The starting design is a helical minibinder of 84 residues that lays its second and fourth helices against a PIN domain-containing protein from Actinomycetota. Every structure and binding change here is a computational prediction, not an experimental observation.

Target: MRVMIDTNVLLSSIIFRSSSTVSVIRASTQGPHELLLSTFVIEEARAVVARKWPKRREALEQYLLQLSFETIVTPLTPEPDLFDIRDPNDYPVLYSAIIGAADVFVTGDKDFVDVDVETPTIMTPSEFERFFSH

Starting binder: QLRRAFQAFKARAERLKAAISRRPDLKGDKELRREFRRALRQLKSRMIDLVAEDPELKGDWEFIREVLAVFREVRRAFREARRR

The two are predicted to dock like this:
């Protein structure tokens, strides 16, 4: 399974060590699964940490260096007809998940509850843990 | 026994897919789309429960992939019906 996560999932695992988000990262980096990170998420994580937890900037970079993932480049100008997304600029990470061929997108953001995409399958960290983790 | 739970999930998915396909008015009916979205959320919840409640299934990636494919087919039907 190819698994993409949003910024809050990534930062919750690094900064807060939330058990469900740590489980998502652990399961996604074990075969046969692959973790995907978009360039949007990586840059947003850097910006958030620099603003809110500046003493943690080096820790974030060390975590990213040790983390096994595939990088998906988020387009600066999304193609409007590539998928059935009305405004891809409102959903840069979901758009990256679609172009990166993610099977699962993990997010706690309630704005995704009713998003009408065939793939990826959208799950909360808790749903993902129940589905994929022991 | 495990196959019975999967077959029940699959049968529920097929019934929802058929119900979606029978509604040519879906594109123009906002309330009907909301009803089908609610049914899709319930189907996802049953999919999660199917796998979560059986520890032997969590390590069976071929089965996990098959379960996800069943759910994806219903979502595809919903998207196609919305476009017509």
């Amino acid at each position: 399974m190819r698994v993409m996560i949003d910024t809050n999932v990534l930062l919750s695992s690094i900064i807060f060590r939330s058990s469900s988000t740590v489980s998502v990262i652990r399961a996604s980096t074990q075969g046969p699964h692959e973790l995907l990170l978009s360039t949007f998420v990586i840059e947003e994580a850097r910006a958030v940490v620099a603003r809110k937890w500046p003493k943690r900037r080096e820790a974030l970079e060390q975590y990213l260096l040790q983390l096994s993932f595939e990088t998906i480049v988020t387009p600066l100008t999304p193609e409007p007809d590539l998928f059935d997304i009305r405004d891809p600029n409102d959903y840069p990470v979901l758009y990256s998940a679609i172009i990166g061929a993610a099977d699962v997108f993990v997010t706690g953001d309630k704005d995704f509850v009713d998003v009408d995409v065939e793939t990826p399958t959208i799950m909360t960290p808790s749903e993902f843990e129940r589905f994929f983790s022991h | 026994q495990l196959r019975r739970a999967f077959q029940a999930f699959k049968a529920r998915a097929e019934r929802l897919k058929a119900a979606i396909s029978r509604r040519p008015d879906l594109k123009g009916d906002k309330e009907l789309r909301r009803e089908f979205r609610r049914a899709l959320r319930q189907l996802k919840s049953r999919m999660i429960d199917l796998v979560a409640e059986d520890p032997e299934l969590k390590g069976d990636w071929e089965f996990i992939r098959e379960v996800l494919a069943v759910f994806r087919e219903v979502r595809r039907a919903f998207r196609e019906a919305r476009r017509r």

The binder's M47, I48, V51, I64 and L68 gather around F131 in the target's C-terminal helix. Beside this hydrophobic cluster, binder K44 and D49 form salt bridges with target E127 and R130. Farther along, binder arginines face the acidic loop residues D84, D114, D116 and E118. Each design below is made from the best design so far and compared with it.

The first replacement is L68M, in the fourth helix, where leucine packs against target M1, T121 and F131. It comes out ahead in the prediction and is kept. Methionine still touches M1 and F131, and in this model reaches F132 instead of T121. Its unbranched, flexible chain probably fits more easily among these side chains while staying hydrophobic.

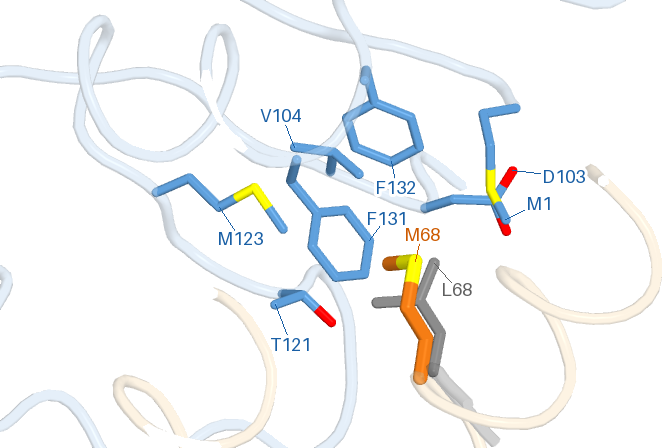
L68M, with the old side chain gray, the new one orange, and target residues including M1, T121, F131 and F132 blue. In every panel, a dashed line is a polar contact in that particular model; a bond that most other predictions lack is treated as absent in the text.

K58A shortens a lysine in the third helix that, in the current model, hydrogen-bonds to the backbone of target S133. This is predicted to be harmful, so lysine stays. Alanine rests against target H134 but has no side-chain donor, which may explain the drop. Binder R75 also loses hydrogen bonds some distance away, so the cause may not be purely local.

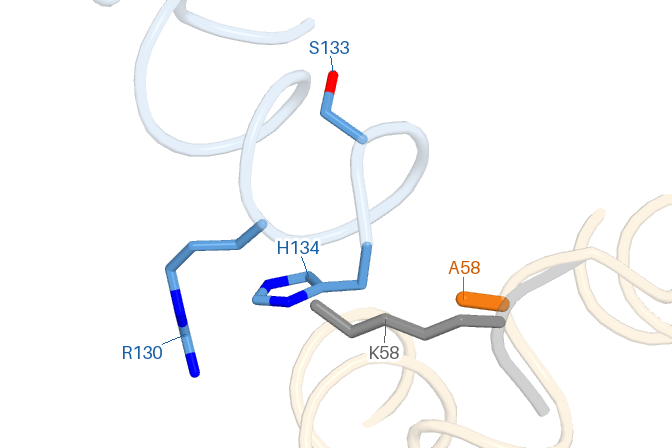
K58A near target R130, S133 and H134.

F71Y adds a hydroxyl to a fourth-helix ring lying on target T121. The change is predicted to be harmless but no improvement, and is not kept. Tyrosine makes the same contact, while binder R72 and R75 rearrange theirs. The ring seems to do the work, with the hydroxyl finding no partner.

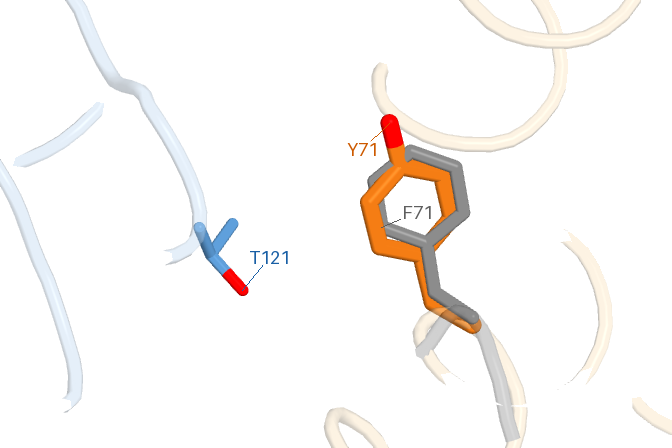
F71Y beside target T121.

Next is R37A, in the second helix. The arginine packs on target D114, hydrogen-bonds to its backbone and forms a salt bridge with D116. The design scores below the best design so far. Alanine only grazes D114, which suggests that this acidic loop rewards both the reach and the positive charge of arginine.

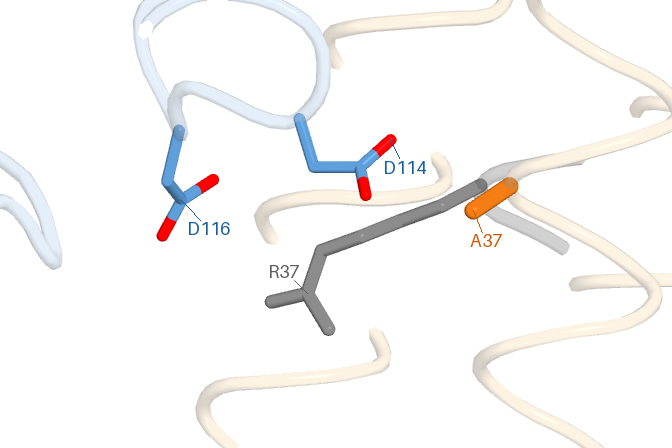
R37A with target D114 and D116.

E31R reverses a charge at a second-helix position with no lasting target contact. The prediction is essentially level, and glutamate stays. Arginine finds no partner either, so extra positive charge appears to offer little when it is out of reach of the target's acids.

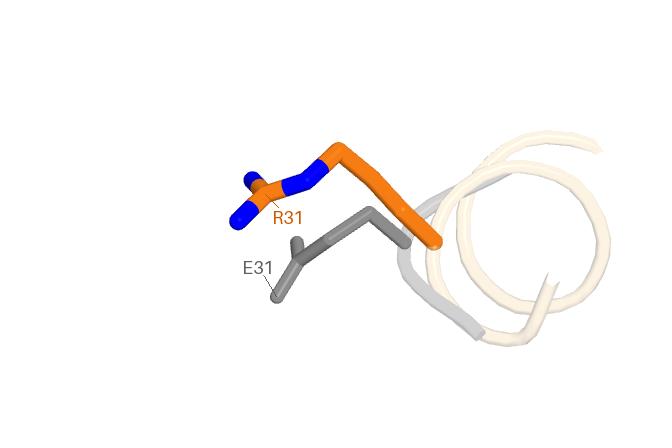
E31R, with no target residue near enough to draw.

W61M replaces a fourth-helix tryptophan that sits against target P32, H33 and F132. This is predicted to be helpful and is carried forward alongside L68M. Methionine holds on to P32 and H33 and touches target M1 in place of F132. A slimmer, more adaptable side chain may settle into this corner better than a rigid indole.

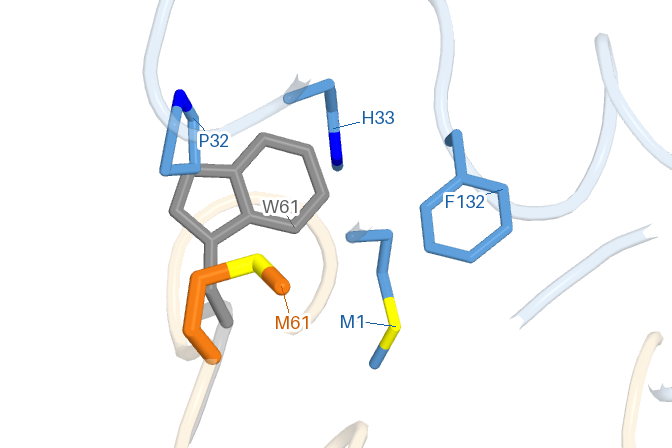
W61M among target M1, P32, H33 and F132.

V67L lengthens a fourth-helix residue that has no consistent contact with the target. It scores about even with the best design so far and is set aside. Leucine does reach target F131, but another touch on an already well-surrounded ring apparently adds little.

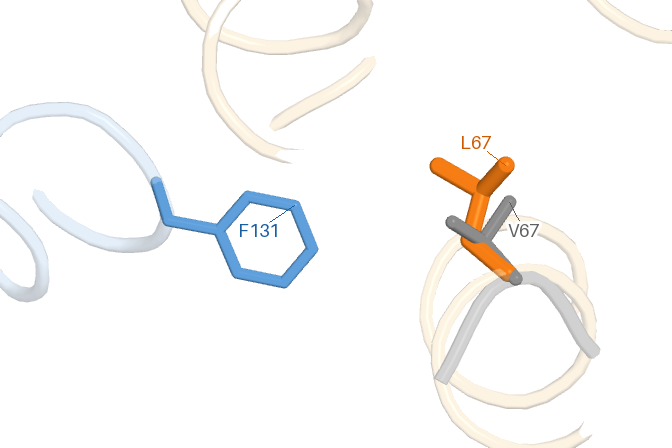
V67L next to target F131.

The next design combines K44R, I48S, R76L and R79E. In the second helix, binder K44 bonds to the backbone of target I122 and pairs with E127, while I48 packs on E127, R130 and F131. In the fourth, R76 forms a salt bridge with target E118, and R79 brushes L82, D84 and D116. The combination falls far behind in the prediction and is dropped. The model cannot place this binder reliably, so its new contacts are unknown. Losing a central hydrophobic residue and making the face opposite the acidic loops more negative are both plausible costs, but no single replacement can be blamed.

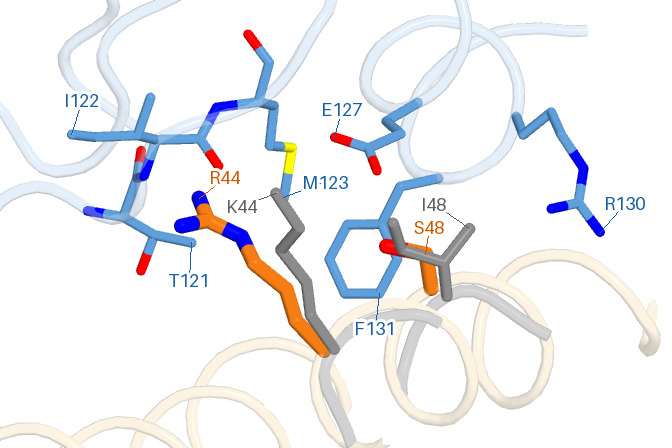
K44R and I48S laid onto the earlier design's pose, near target I122, E127, R130 and F131.

I48L changes only the branching of the binder side chain that lies on target E127, R130 and F131. It is predicted to be very harmful, and isoleucine stays. Leucine keeps E127 and F131 but loses R130. That seems a small change for so large a drop. My inference is that the site depends on isoleucine's particular shape, and hydrophobicity alone is not enough.

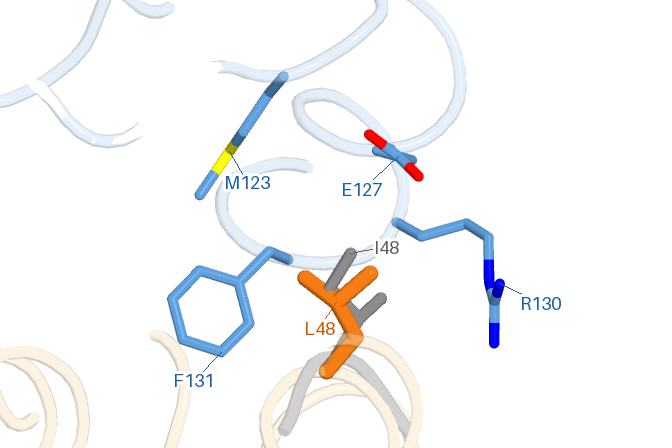
I48L against target M123, E127, R130 and F131.

R41I, D49G, K58M and R79S arrive together. Binder R41 packs on target V113, and D49 pairs with R130. Binder K58 here bonds to the backbone of target R130 and S133 and touches F131 and H134, while R79 skims L82, D84 and D116. The design scores far below the best design so far. I41 hardly reaches V113, G49 gives up the salt bridge, and M58 retains only H134, though S79 gains a hydrogen bond to the D116 backbone. The lost polar contacts and a helix-weakening glycine could all contribute, and their effects cannot be separated.

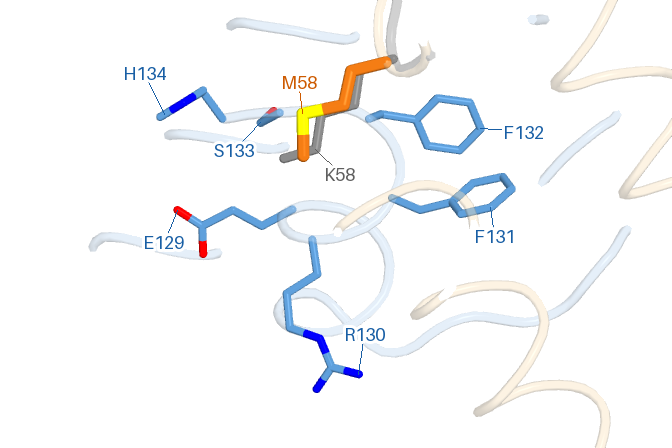
K58M beside the target stretch from E129 to H134.

I48Q puts an amide in place of the isoleucine resting on target E127, R130 and F131. It comes out far behind in the prediction, with no trustworthy bound arrangement to inspect. Glutamine is polar and, like leucine, lacks isoleucine's branch next to the backbone, so this again points to a need for a closely fitting nonpolar shape.

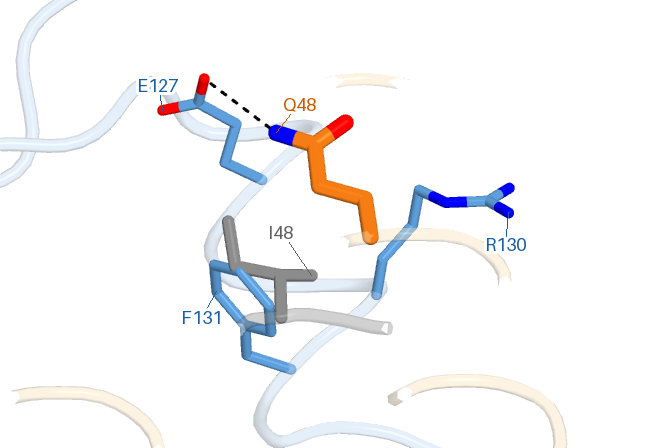
I48Q with target E127, R130 and F131.

M68Y swaps the binder methionine that touches target M1 and F131 for an aromatic residue. The predicted harm is large, and methionine remains. Here too the binder's placement is uncertain. A bulky, rigid ring with a polar tip may not fit a space that accepts leucine and methionine.

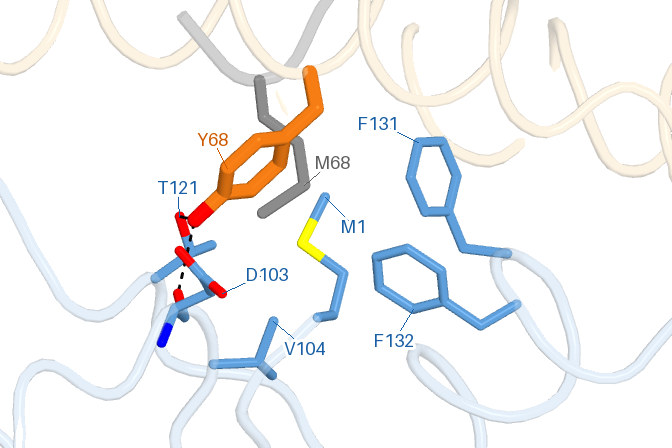
M68Y among target M1, V104, T121, F131 and F132.

R75F replaces a fourth-helix arginine that hydrogen-bonds to target T121 and to the backbone of V117, E118 and P120, and also packs on E118 and T121. The design scores below the best design so far. Phenylalanine lies along target D116, V117 and E118 without those bonds, while binder R72 picks up bonds to T121 and the D103 backbone. The ring's packing apparently does not make up for what arginine provided.

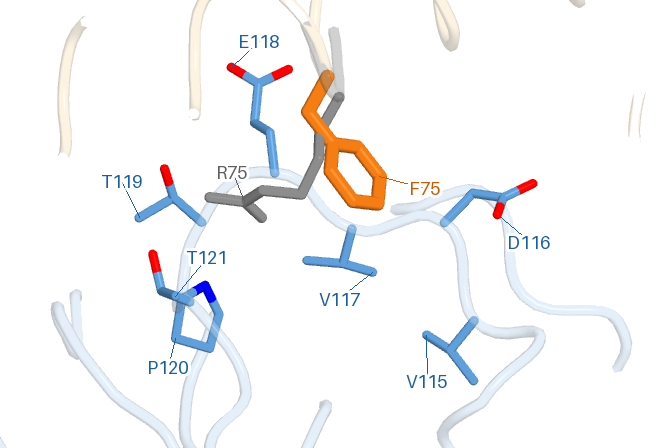
R75F along the target stretch from V115 to T121.

Another design makes I64K, V70I, R75M and R79K, all in the fourth helix. Binder I64 packs on target F131 and F132, V70 has no regular partner, R75 makes the hydrogen bonds just described, and R79 lightly touches L82, D84 and D116. Together they are predicted to be helpful, and all four are kept.

K64 preserves the packing on both phenylalanines and adds a hydrogen bond to the F131 backbone. Lysine can suit such a spot, with its carbon chain against the rings and its amine reaching a carbonyl near the helix end. M75 touches the same residues as phenylalanine did, I70 stays clear of the target, and K79 remains marginal. Elsewhere, binder M61 gains target F132, V67 gains F131, and R72 bonds to the D103 backbone. No one replacement can take the credit, but R75's hydrogen bonds are evidently dispensable in this combination.

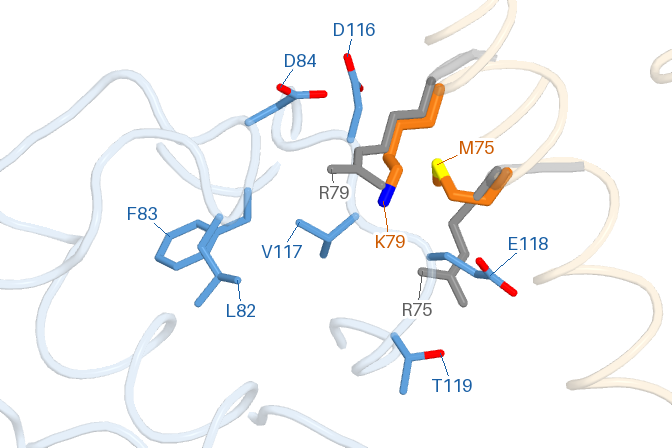
R75M and R79K near target D84, D116, V117 and E118.

V51S makes a small polar residue of the second-helix valine that packs on target F131. This is predicted to be harmful and is not kept. Serine still touches F131 and even hydrogen-bonds to its backbone. The bond probably fails to repay the loss of nonpolar surface and the cost of taking a hydroxyl out of water.

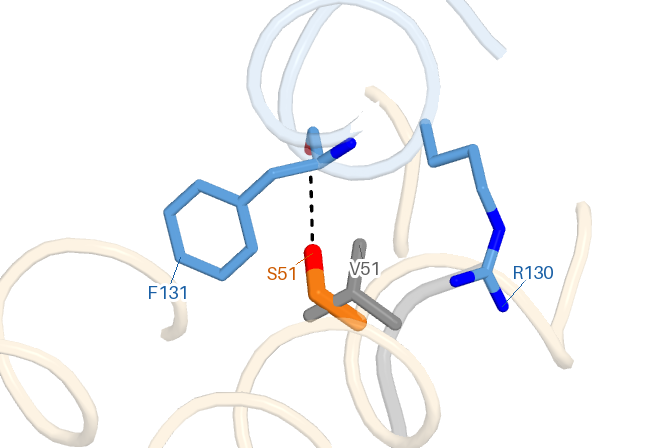
V51S beside target R130 and F131.

Q42E adds a negative charge in the second helix, where glutamine makes no persistent target contact. The prediction hardly moves, and glutamine is retained. Glutamate also stays off the target, which likely explains why the charge is tolerated.

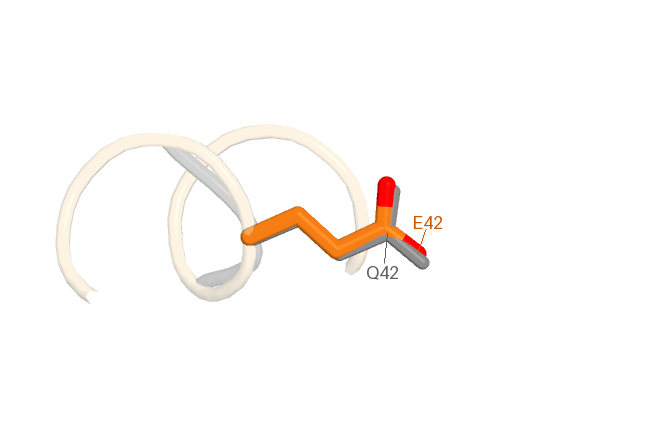
Q42E, with no target residue close enough to show.

M68H changes the binder methionine that now contacts target M1, T121, F131 and F132. The design scores far below the best design so far. Histidine gains a hydrogen bond to T121 but loses F132, and binder K64 and R65 lose their packing on F132 and M1. As with tyrosine, a rigid ring with polar atoms seems a poor match for this hydrophobic site.

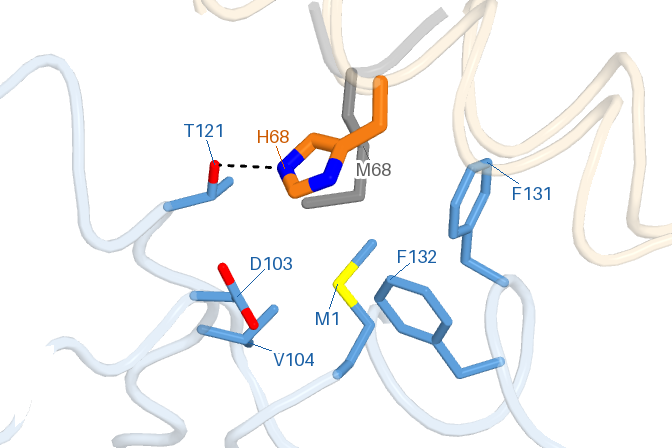
M68H among target M1, T121, F131 and F132.

The best design overall carries W61M, I64K, L68M, V70I, R75M and R79K. It comes out far ahead of the start in the prediction, with a confidently modelled interface.

Final binder: QLRRAFQAFKARAERLKAAISRRPDLKGDKELRREFRRALRQLKSRMIDLVAEDPELKGDMEFKREVMAIFREVMRAFKEARRR

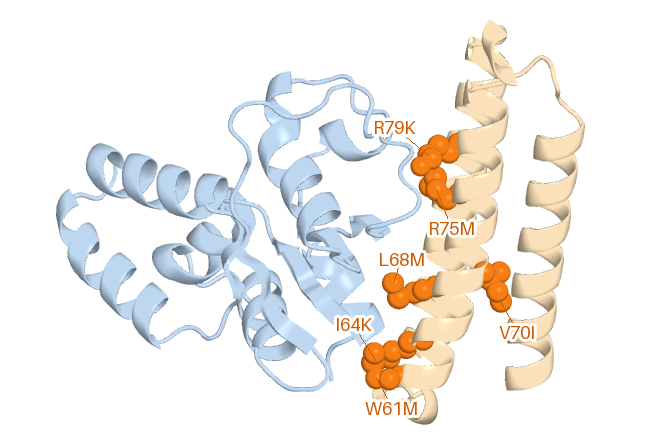
The final complex, with the target pale blue, the binder pale orange and the side chains that differ from the start as orange spheres.

For this target, the predictions favor closely fitted nonpolar packing around F131 and its neighbors. On the binder, that means isoleucine at 48, valine over serine at 51, and flexible methionines at 68 and 61, which cover target M1, F132, P32 and H33. Position 71 accepts either phenylalanine or tyrosine against target T121. Lysine at 64 and methionine at 75 are supported only as part of a group.

Around that core, the predictions favor long, positive side chains that reach a partner: binder R37 at target D114 and D116, and K58 at the target's C-terminal backbone. The final model also retains salt bridges from binder K44, D49, R76, R82 and R83, though none was tested alone. Charge changes at the non-contacting positions 31 and 42 make little predicted difference. Avoid reshaping I48, placing polar rings at 68 or phenylalanine at 75, trimming R37 or K58 to alanine, and trading hydrophobic packing at 51 or 68 for a hydrogen bond.